The target is papain inhibitor from Streptomyces mobaraensis.

Target sequence: DIPIGQKMTGKMTYYTDKGYGACGTPIDASSQDLVAIPAAWWTTPNPNNDPLCRGVSVEVSYNGRTIRVPVRDKCPSCDRTHIDLSQAAFAKLAPLDRGVVNGITWKFVR

Starting binder sequence: QVERLRAQLRAIEARRRELAGEMAGLLEESLRVGRELQAVMALPGETQAKEDRINQLNAEEIQLMPQGREVQGREIAAFQEYVRIEAELRRAQ

Modelled complex:
């Protein structure tokens, strides 16, 4: 089960890909708010059908700012608490030239 | 035609398994980077050497991200082709 509301501490990165995400819908990470979730949280062989793709978002907090972004994609190289935000979403929390920001908190929300 | 379609599906399944192996390898590298970062951050003091190592490890993580994206893109494409061929097989039966 997805631990809705459970706060986690980790790091964030960003990406800019355009195409289809793991949830099977078109994405444009350079301009749309969305998040790629570490592979460890995915439970289905066909990620299009994963519960993470059904109305789940992530609330991310850093340096007094909080944003909410929908789960649209999977991060195969992310450890369990590392989230990969769209560039558009990351830019709302930190300057892009940071690349990797440690010490963020996040949780799944509906 | 049925046998050709079935052979195509088996080939796609094999390719998806190969891509899953590539994804697992990238995850192992990310876990190593994470463990090393954790160990460095636990070192006492704030030295230039500690800061340099943290920056190096962060740079390694940044380089892993597009590799994972590329492999995932190929896996998604393979899945979509599988669905197309499976539908064609159903119609041929």
């Amino acid at each position: 089960d997805i631990p809705i509301g459970q706060k986690m501490t980790g790091k964030m990165t960003y990406y800019t890909d355009k195409g289809y995400g793991a949830c099977g819908t078109p994405i444009d990470a350079s301009s749309q708010d969305l998040v790629a979730i570490p592979a460890a949280w995915w439970t289905t062989p066909n990620p299009n059908n994963d519960p993470l793709c059904r109305g789940v978002s992530v609330e991310v907090s850093y340096n007094g700012r909080t944003i909410r972004v929908p789960v649209r994609d999977k991060c195969p190289s992310c450890d369990r608490t590392h989230i990969d935000l769209s560039q558009a979403a990351f830019a709302k929390l930190a300057p892009l030239d940071r690349g990797v920001v440690n010490g963020i908190t996040w949780k799944f929300v509906r | 035609q049925v046998e050709r379609l079935r052979a195509q599906l088996r080939a796609i399944e094999a390719r998806r398994r190969e891509l899953a192996g590539e994804m697992a390898g990238l995850l192992e590298e990310s876990l190593r980077v994470g463990r090393e970062l954790q160990a460095v951050m636990a070192l006492p003091g704030e030295t230039q050497a500690k800061e340099d190592r943290i920056n190096q490890l962060n740079a390694e993580e940044i380089q892993l991200m597009p590799q994972g994206r590329e492999v995932q893109g190929r896996e998604i494409a393979a899945f979509q082709e599988y669905v197309r061929i499976e539908a064609e097989l159903r119609r041929a039966q």

Nothing here is measured: every structure and every effect on binding is a computed prediction.

Are the binder replacements I62→E and F79→L, made together, likely to strengthen binding?

Prediction: No, they probably weaken it. Both lie in the second helix, where one adds a charge and the other removes an aromatic ring. Neither the starting design nor this variant is placed reliably on the target, so contacts cannot explain the loss. The start remains the running best.

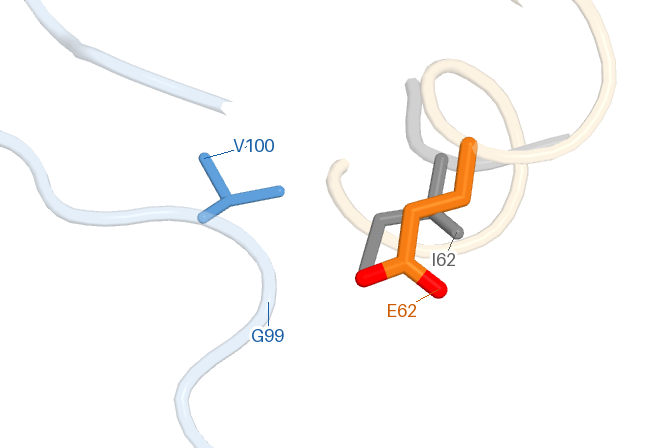
Binder replacement I62→E, with the old side chain in gray, the new one in orange, and target G99 and V100 in blue. Throughout, dashed lines are the polar contacts of just the one model drawn; a bond that most other predictions lack is treated as absent in the text.

How does S30→L with F79→Y rate as a modification to the binder?

Prediction: Harmful, most likely. A small polar side chain in the first helix becomes larger and hydrophobic, while the ring at 79 gains a hydroxyl. The binder's position is still uncertain, and neither replacement can be blamed alone. Both are dropped.

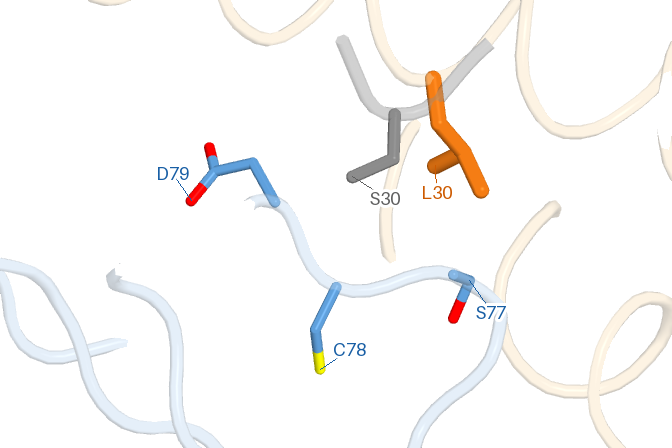
S30→L, shown with target S77, C78 and D79.

Does F79→Y alone raise, lower or preserve binding to the target?

Prediction: It roughly preserves it, again without a dependable pose, and the running best stays. The tolerance for this hydroxyl suggests that the previous loss comes from S30→L or from the combination.

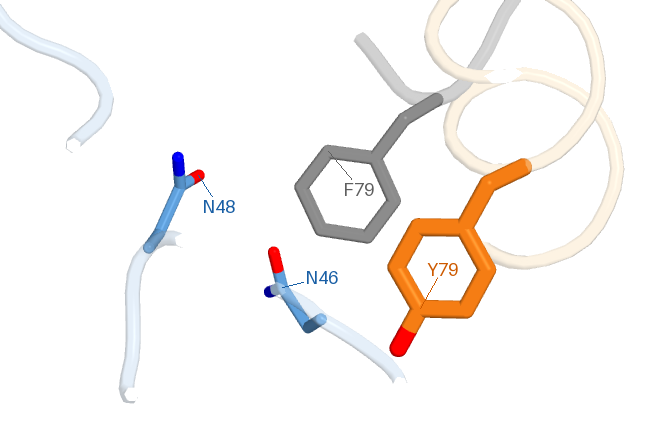
F79→Y, shown with target N46 and N48.

Is the I76→N variant worse at binding the target than the running best?

Prediction: No, it is expected to be about equivalent. This variant does take up a defined position, with the new asparagine in the second helix hydrogen bonding to the backbone of target Y20 and resting against Y20, G21 and A22. A plausible hydrogen bond need not bring a net gain, and I76 is retained.

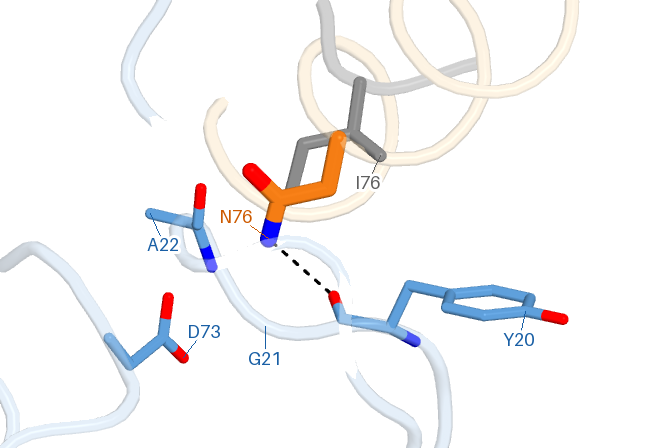
I76→N, shown with target Y20, G21, A22 and D73.

Is M65→Y likely to strengthen binding?

Prediction: No, it probably weakens it. A flexible methionine in the second helix gives way to a broad, rigid ring. That shape may be harder to accommodate, but there are no trustworthy contacts on either side of the comparison to confirm it. The binder keeps M65.

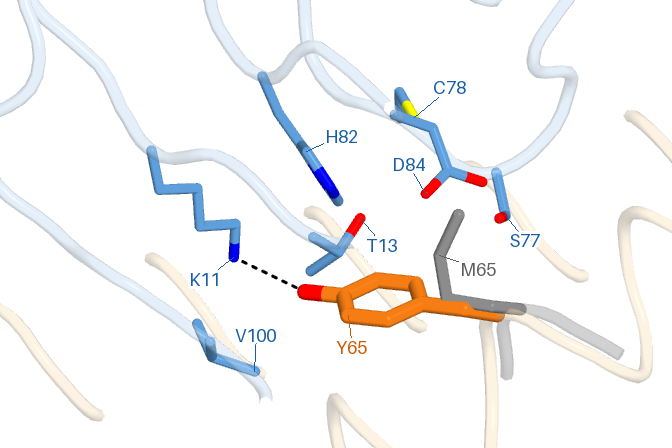
M65→Y, shown with target residues including T13, H82 and D84.

How does I76→V rate for its effect on binding?

Prediction: Harmful, most likely. Valine keeps the branching of isoleucine but is one carbon smaller. With the binding arrangement unresolved, it is unclear why this conservative replacement fares badly where asparagine is tolerated. The start is still the running best.

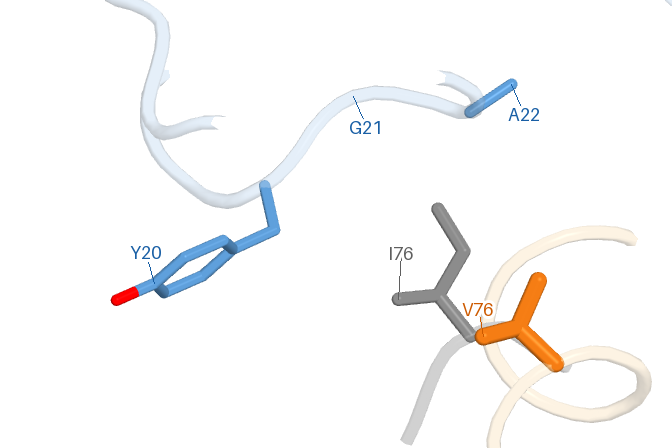
I76→V, shown with target Y20, G21 and A22.

Do L37→T and L64→S together raise, lower or preserve binding?

Prediction: They raise it, and this variant becomes the running best. One leucine in each helix turns into a smaller polar residue, and the model now gives the binder a definite place on the target. Binder T37 only grazes target N102, and binder S64 makes no consistent contact. Any benefit is therefore probably indirect, perhaps through how the helices sit together, and it cannot be assigned to either replacement.

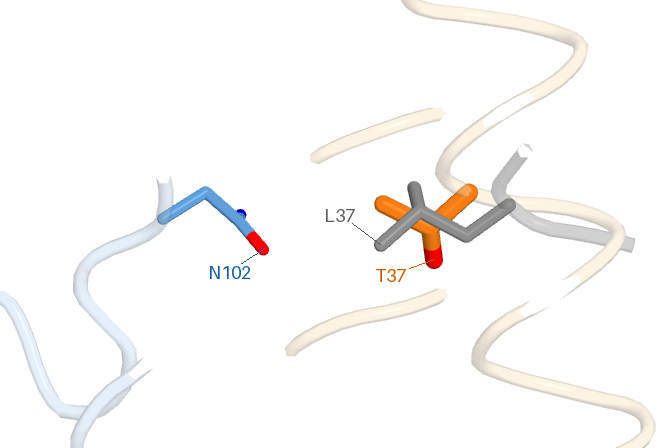
L37→T, shown with target N102.

Is the variant with L31→G, M41→N and R69→H worse at binding than the running best?

Prediction: Yes, it is modelled as worse, and its placement becomes uncertain. In the running best, binder L31 lies against target D79, and binder M41 against target N102. Binder R69 rests on target Y15, forms salt bridges with D73 and D84, and hydrogen bonds to the backbone of K74. Histidine is shorter and mostly uncharged, glycine tends to destabilize helices, and asparagine offers less hydrophobic surface than methionine. Any of these could matter, and none is kept.

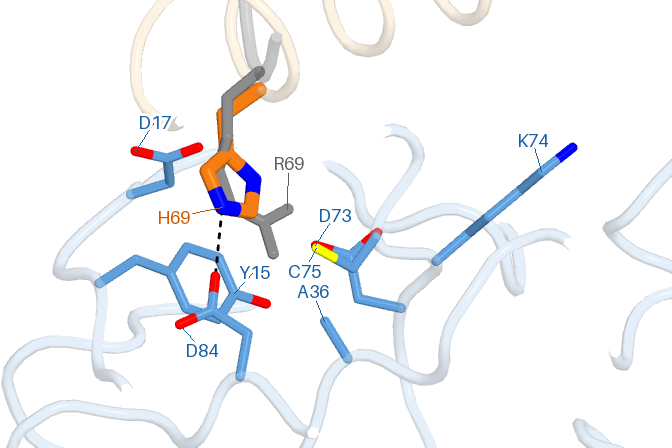
R69→H, shown with target residues including Y15, D73, K74 and D84.

Are R16→Q, L27→Y and Q72→F together likely to strengthen binding?

Prediction: Yes, likely, and all three join the running best. Binder position 16 has no lasting contact before or after. In the first helix, L27 touches target S77, whereas tyrosine also reaches C78. In the second, phenylalanine gives up the glutamine's hydrogen bond to the backbone of target K74, keeps the packing against K74 and P76, and adds A22. The rings may cover this surface more fully, though their separate contributions are unknown.

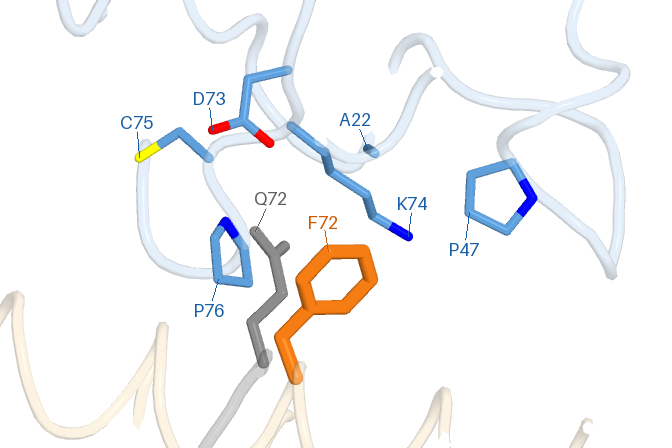
Q72→F, shown with target residues including A22, K74 and P76.

How does E61→L rate as a modification to the binder?

Prediction: Beneficial, most likely, and by a large margin. In the second helix, binder E61 forms a salt bridge with target K11 and both hydrogen bonds to and leans on H82. Leucine forfeits the polar bonds and nestles against target K11, H82 and V100. The lysine's hydrocarbon stem, the histidine ring and the valine plausibly make a site better suited to a nonpolar group, since a carboxylate pays heavily to shed its water. L61 is carried forward.

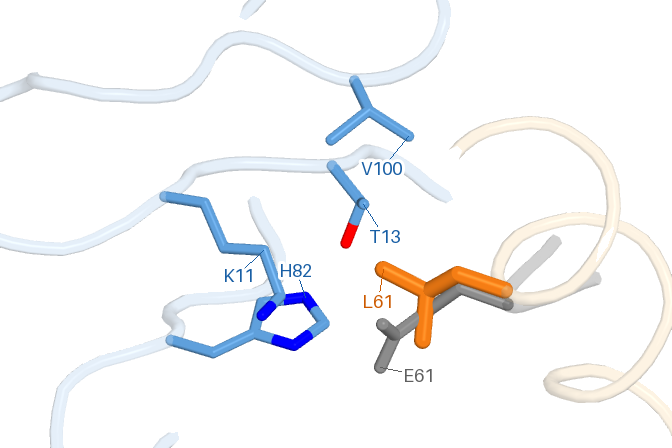
E61→L, shown with target K11, T13, H82 and V100.

Do Y27→L, T37→L and F79→Y together raise, lower or preserve binding?

Prediction: They lower it. Binder position 27 touches target S77 either way, and position 37 still only brushes target N102. Binder F79 contacts target P45 and N46, but tyrosine keeps only N46. Elsewhere, binder R69 gains a salt bridge to target D73 and a hydrogen bond to the K74 backbone, without rescuing the variant. The lost proline contact may contribute, although F79→Y alone is neutral in the starting design. The running best is unchanged.

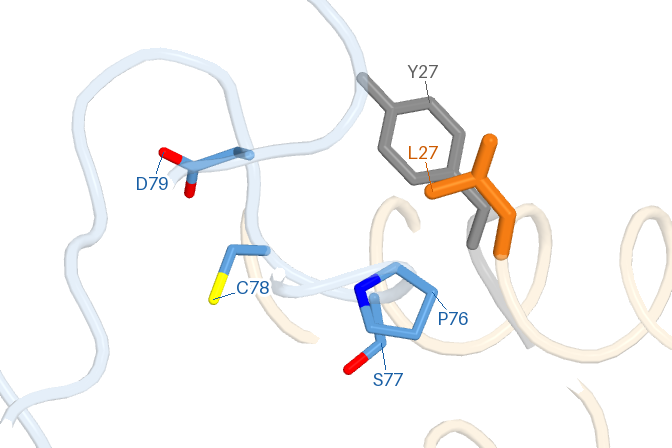
Y27→L, shown with target P76, S77, C78 and D79.

Is the variant with L61→E and F79→Y worse at binding than the running best?

Prediction: Yes, it is expected to be far worse, and it is discarded. Glutamate recovers its salt bridge to target K11 and hydrogen bond to H82 but loses V100. Tyrosine gains a hydrogen bond to target N46 and loses P45. Binder Y27 and I76 also part from target S77 and P47, respectively, while binder S30 picks up contacts with target S77 and the D79 backbone. The new polar bonds apparently do not repay the lost packing.

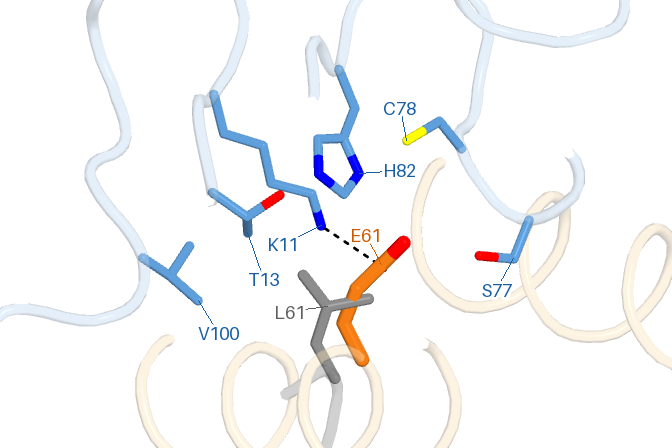
L61→E, shown with target residues including K11, H82 and V100.

Is F72→D likely to strengthen binding?

Prediction: No, it is probably neutral. Aspartate loses the ring's contact with target A22, stays against K74 and P76, and forms a salt bridge with K74. Binder R69 gains contacts with target P76 and the K74 backbone, while binder Y27 leaves target S77 and binder F79 leaves target N46. Gains and losses seem to cancel, suggesting that this site accepts charge pairing as well as aromatic packing. F72 stays.

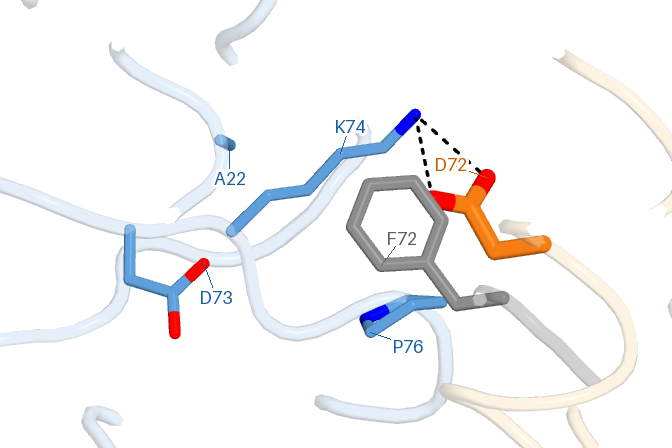
F72→D, shown with target A22, D73, K74 and P76.

How does the combination of M65→Y, R74→P and F79→L rate for binding?

Prediction: Very harmful, most likely, and the model can no longer settle on a pose. In the running best, binder M65 fits against target T13, H82 and D84, where tyrosine may be too bulky. Leucine at 79 removes the ring that meets target P45 and N46. Binder R74 has no regular partner on the target, but proline there could kink the second helix. The causes cannot be separated, and all three are rejected.

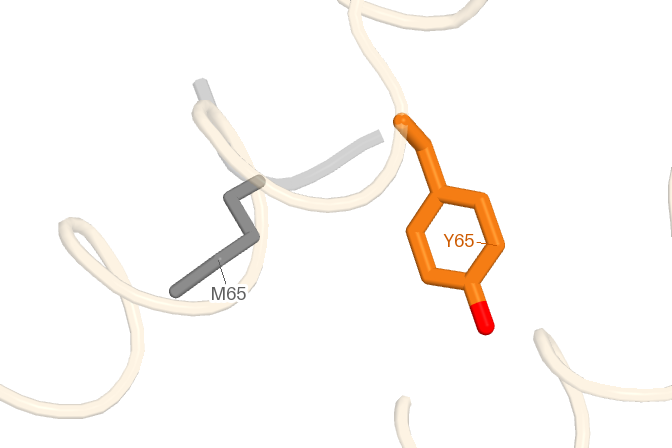
M65→Y, with the old binder laid onto the new pose.

Do Q48→P and L61→E together raise, lower or preserve binding?

Prediction: They lower it, so the running best stands. Binder position 48 makes no stable target contact as either residue. At 61, glutamate again bonds to target K11 and H82, but the leucine's packing against K11, H82 and V100 is gone. This fits a preference for a nonpolar residue there, although the proline could have a structural cost of its own.

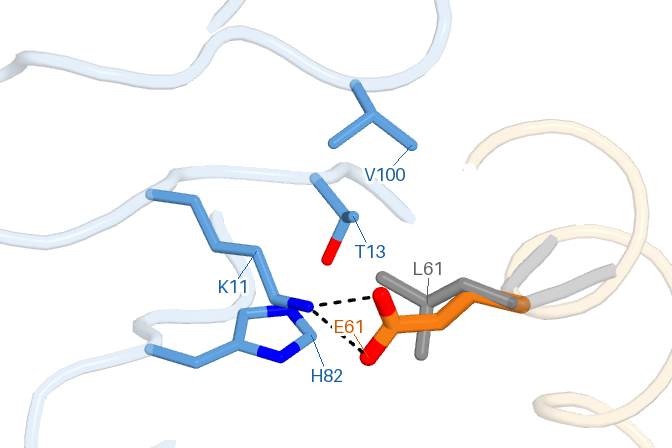
L61→E, shown with target K11, T13, H82 and V100.

Is the variant with M23→R and F72→N worse at binding than the running best?

Prediction: Yes, it is computed to be much worse. Binder M23 rests on target P76. Arginine keeps that contact and adds target A39, but brings its positive charge near that of target K74. Asparagine at 72 keeps target P76 and trades packing on A22 and K74 for hydrogen bonds to D73 and the K74 backbone.

Other contacts shift too: binder L26 meets target P76 and S77, binder Y27 moves from target S77 to A40, binder S30 loses its hydrogen bond to target S77, and binder M65 loses target T13. Since position 72 tolerates aspartate, repulsion at 23 is a reasonable suspect, though no variant isolates it. Neither replacement is kept.

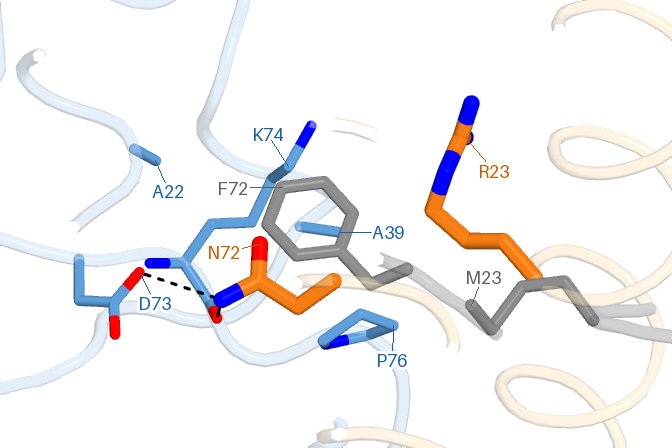
F72→N and M23→R, shown with target A22, A39, D73, K74 and P76.

Are M65→W and G68→K together likely to strengthen binding?

Prediction: No, they probably weaken it greatly, and no reliable pose remains. Tryptophan puts a large double ring where binder M65 meets target T13, H82 and D84. Lysine adds a long, charged side chain where binder G68 just skims target P76. Crowding at either site is a plausible cause, and the variant is set aside.

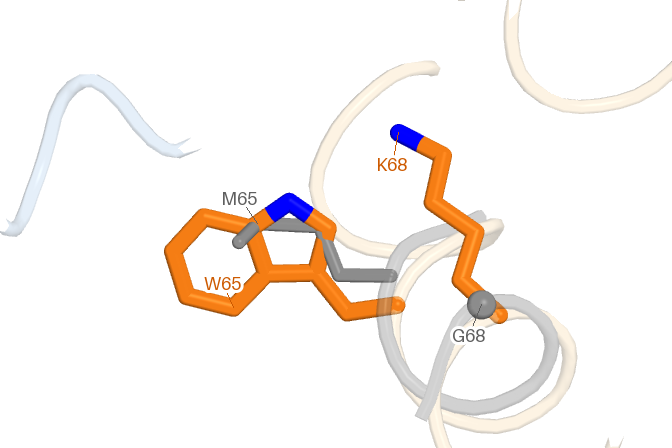
M65→W and G68→K, with the old binder laid onto the new pose.

The best design overall carries R16→Q, L27→Y, L37→T, E61→L, L64→S and Q72→F. It is predicted to be far better than the start, with a confidently modelled interface.

Final binder sequence: QVERLRAQLRAIEARQRELAGEMAGLYEESLRVGRETQAVMALPGETQAKEDRINQLNAELIQSMPQGREVFGREIAAFQEYVRIEAELRRAQ

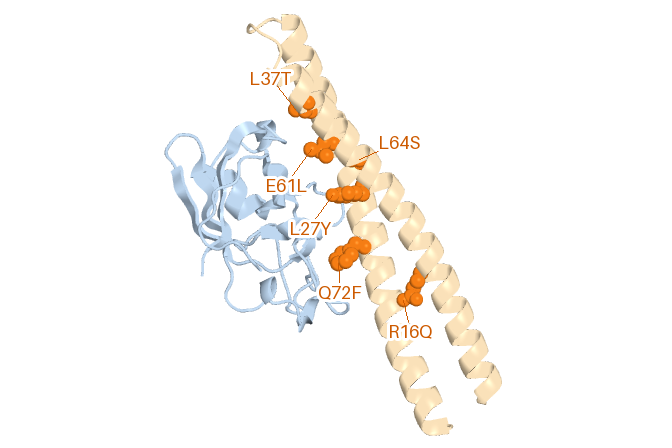
The whole final complex, with the target in pale blue, the binder in pale orange and the side chains that differ from the start as orange spheres.

Against this target, the predictions favor a largely hydrophobic face on the binder's second helix. The clearest preference is for leucine at 61, against target K11, H82 and V100. Nearby, binder N58 and I62 also meet target V100, and a flexible methionine at 65 fits against target T13, H82 and D84. Binder R69 supplies a long, positive side chain that lies on target Y15 and pairs with D84. Position 72 accepts phenylalanine or aspartate beside target K74 and P76, while binder I76 and F79 cover target P45, N46 and P47.

On the first helix, the favored design sets M23, Y27, L31 and M41 against target P76, S77, D79 and N102, respectively, and binder S30 hydrogen bonds to the backbone of target S77. Small polar residues at binder positions 37 and 64 are favored as a pair despite making little contact.

The predictions argue against glutamate at 61, even with its salt bridge, and against large rings at 65. Less directly, because they appear only in combinations, they discourage positive charges at binder positions 23 and 68, histidine at 69, and helix breakers such as glycine at 31 or proline at 74.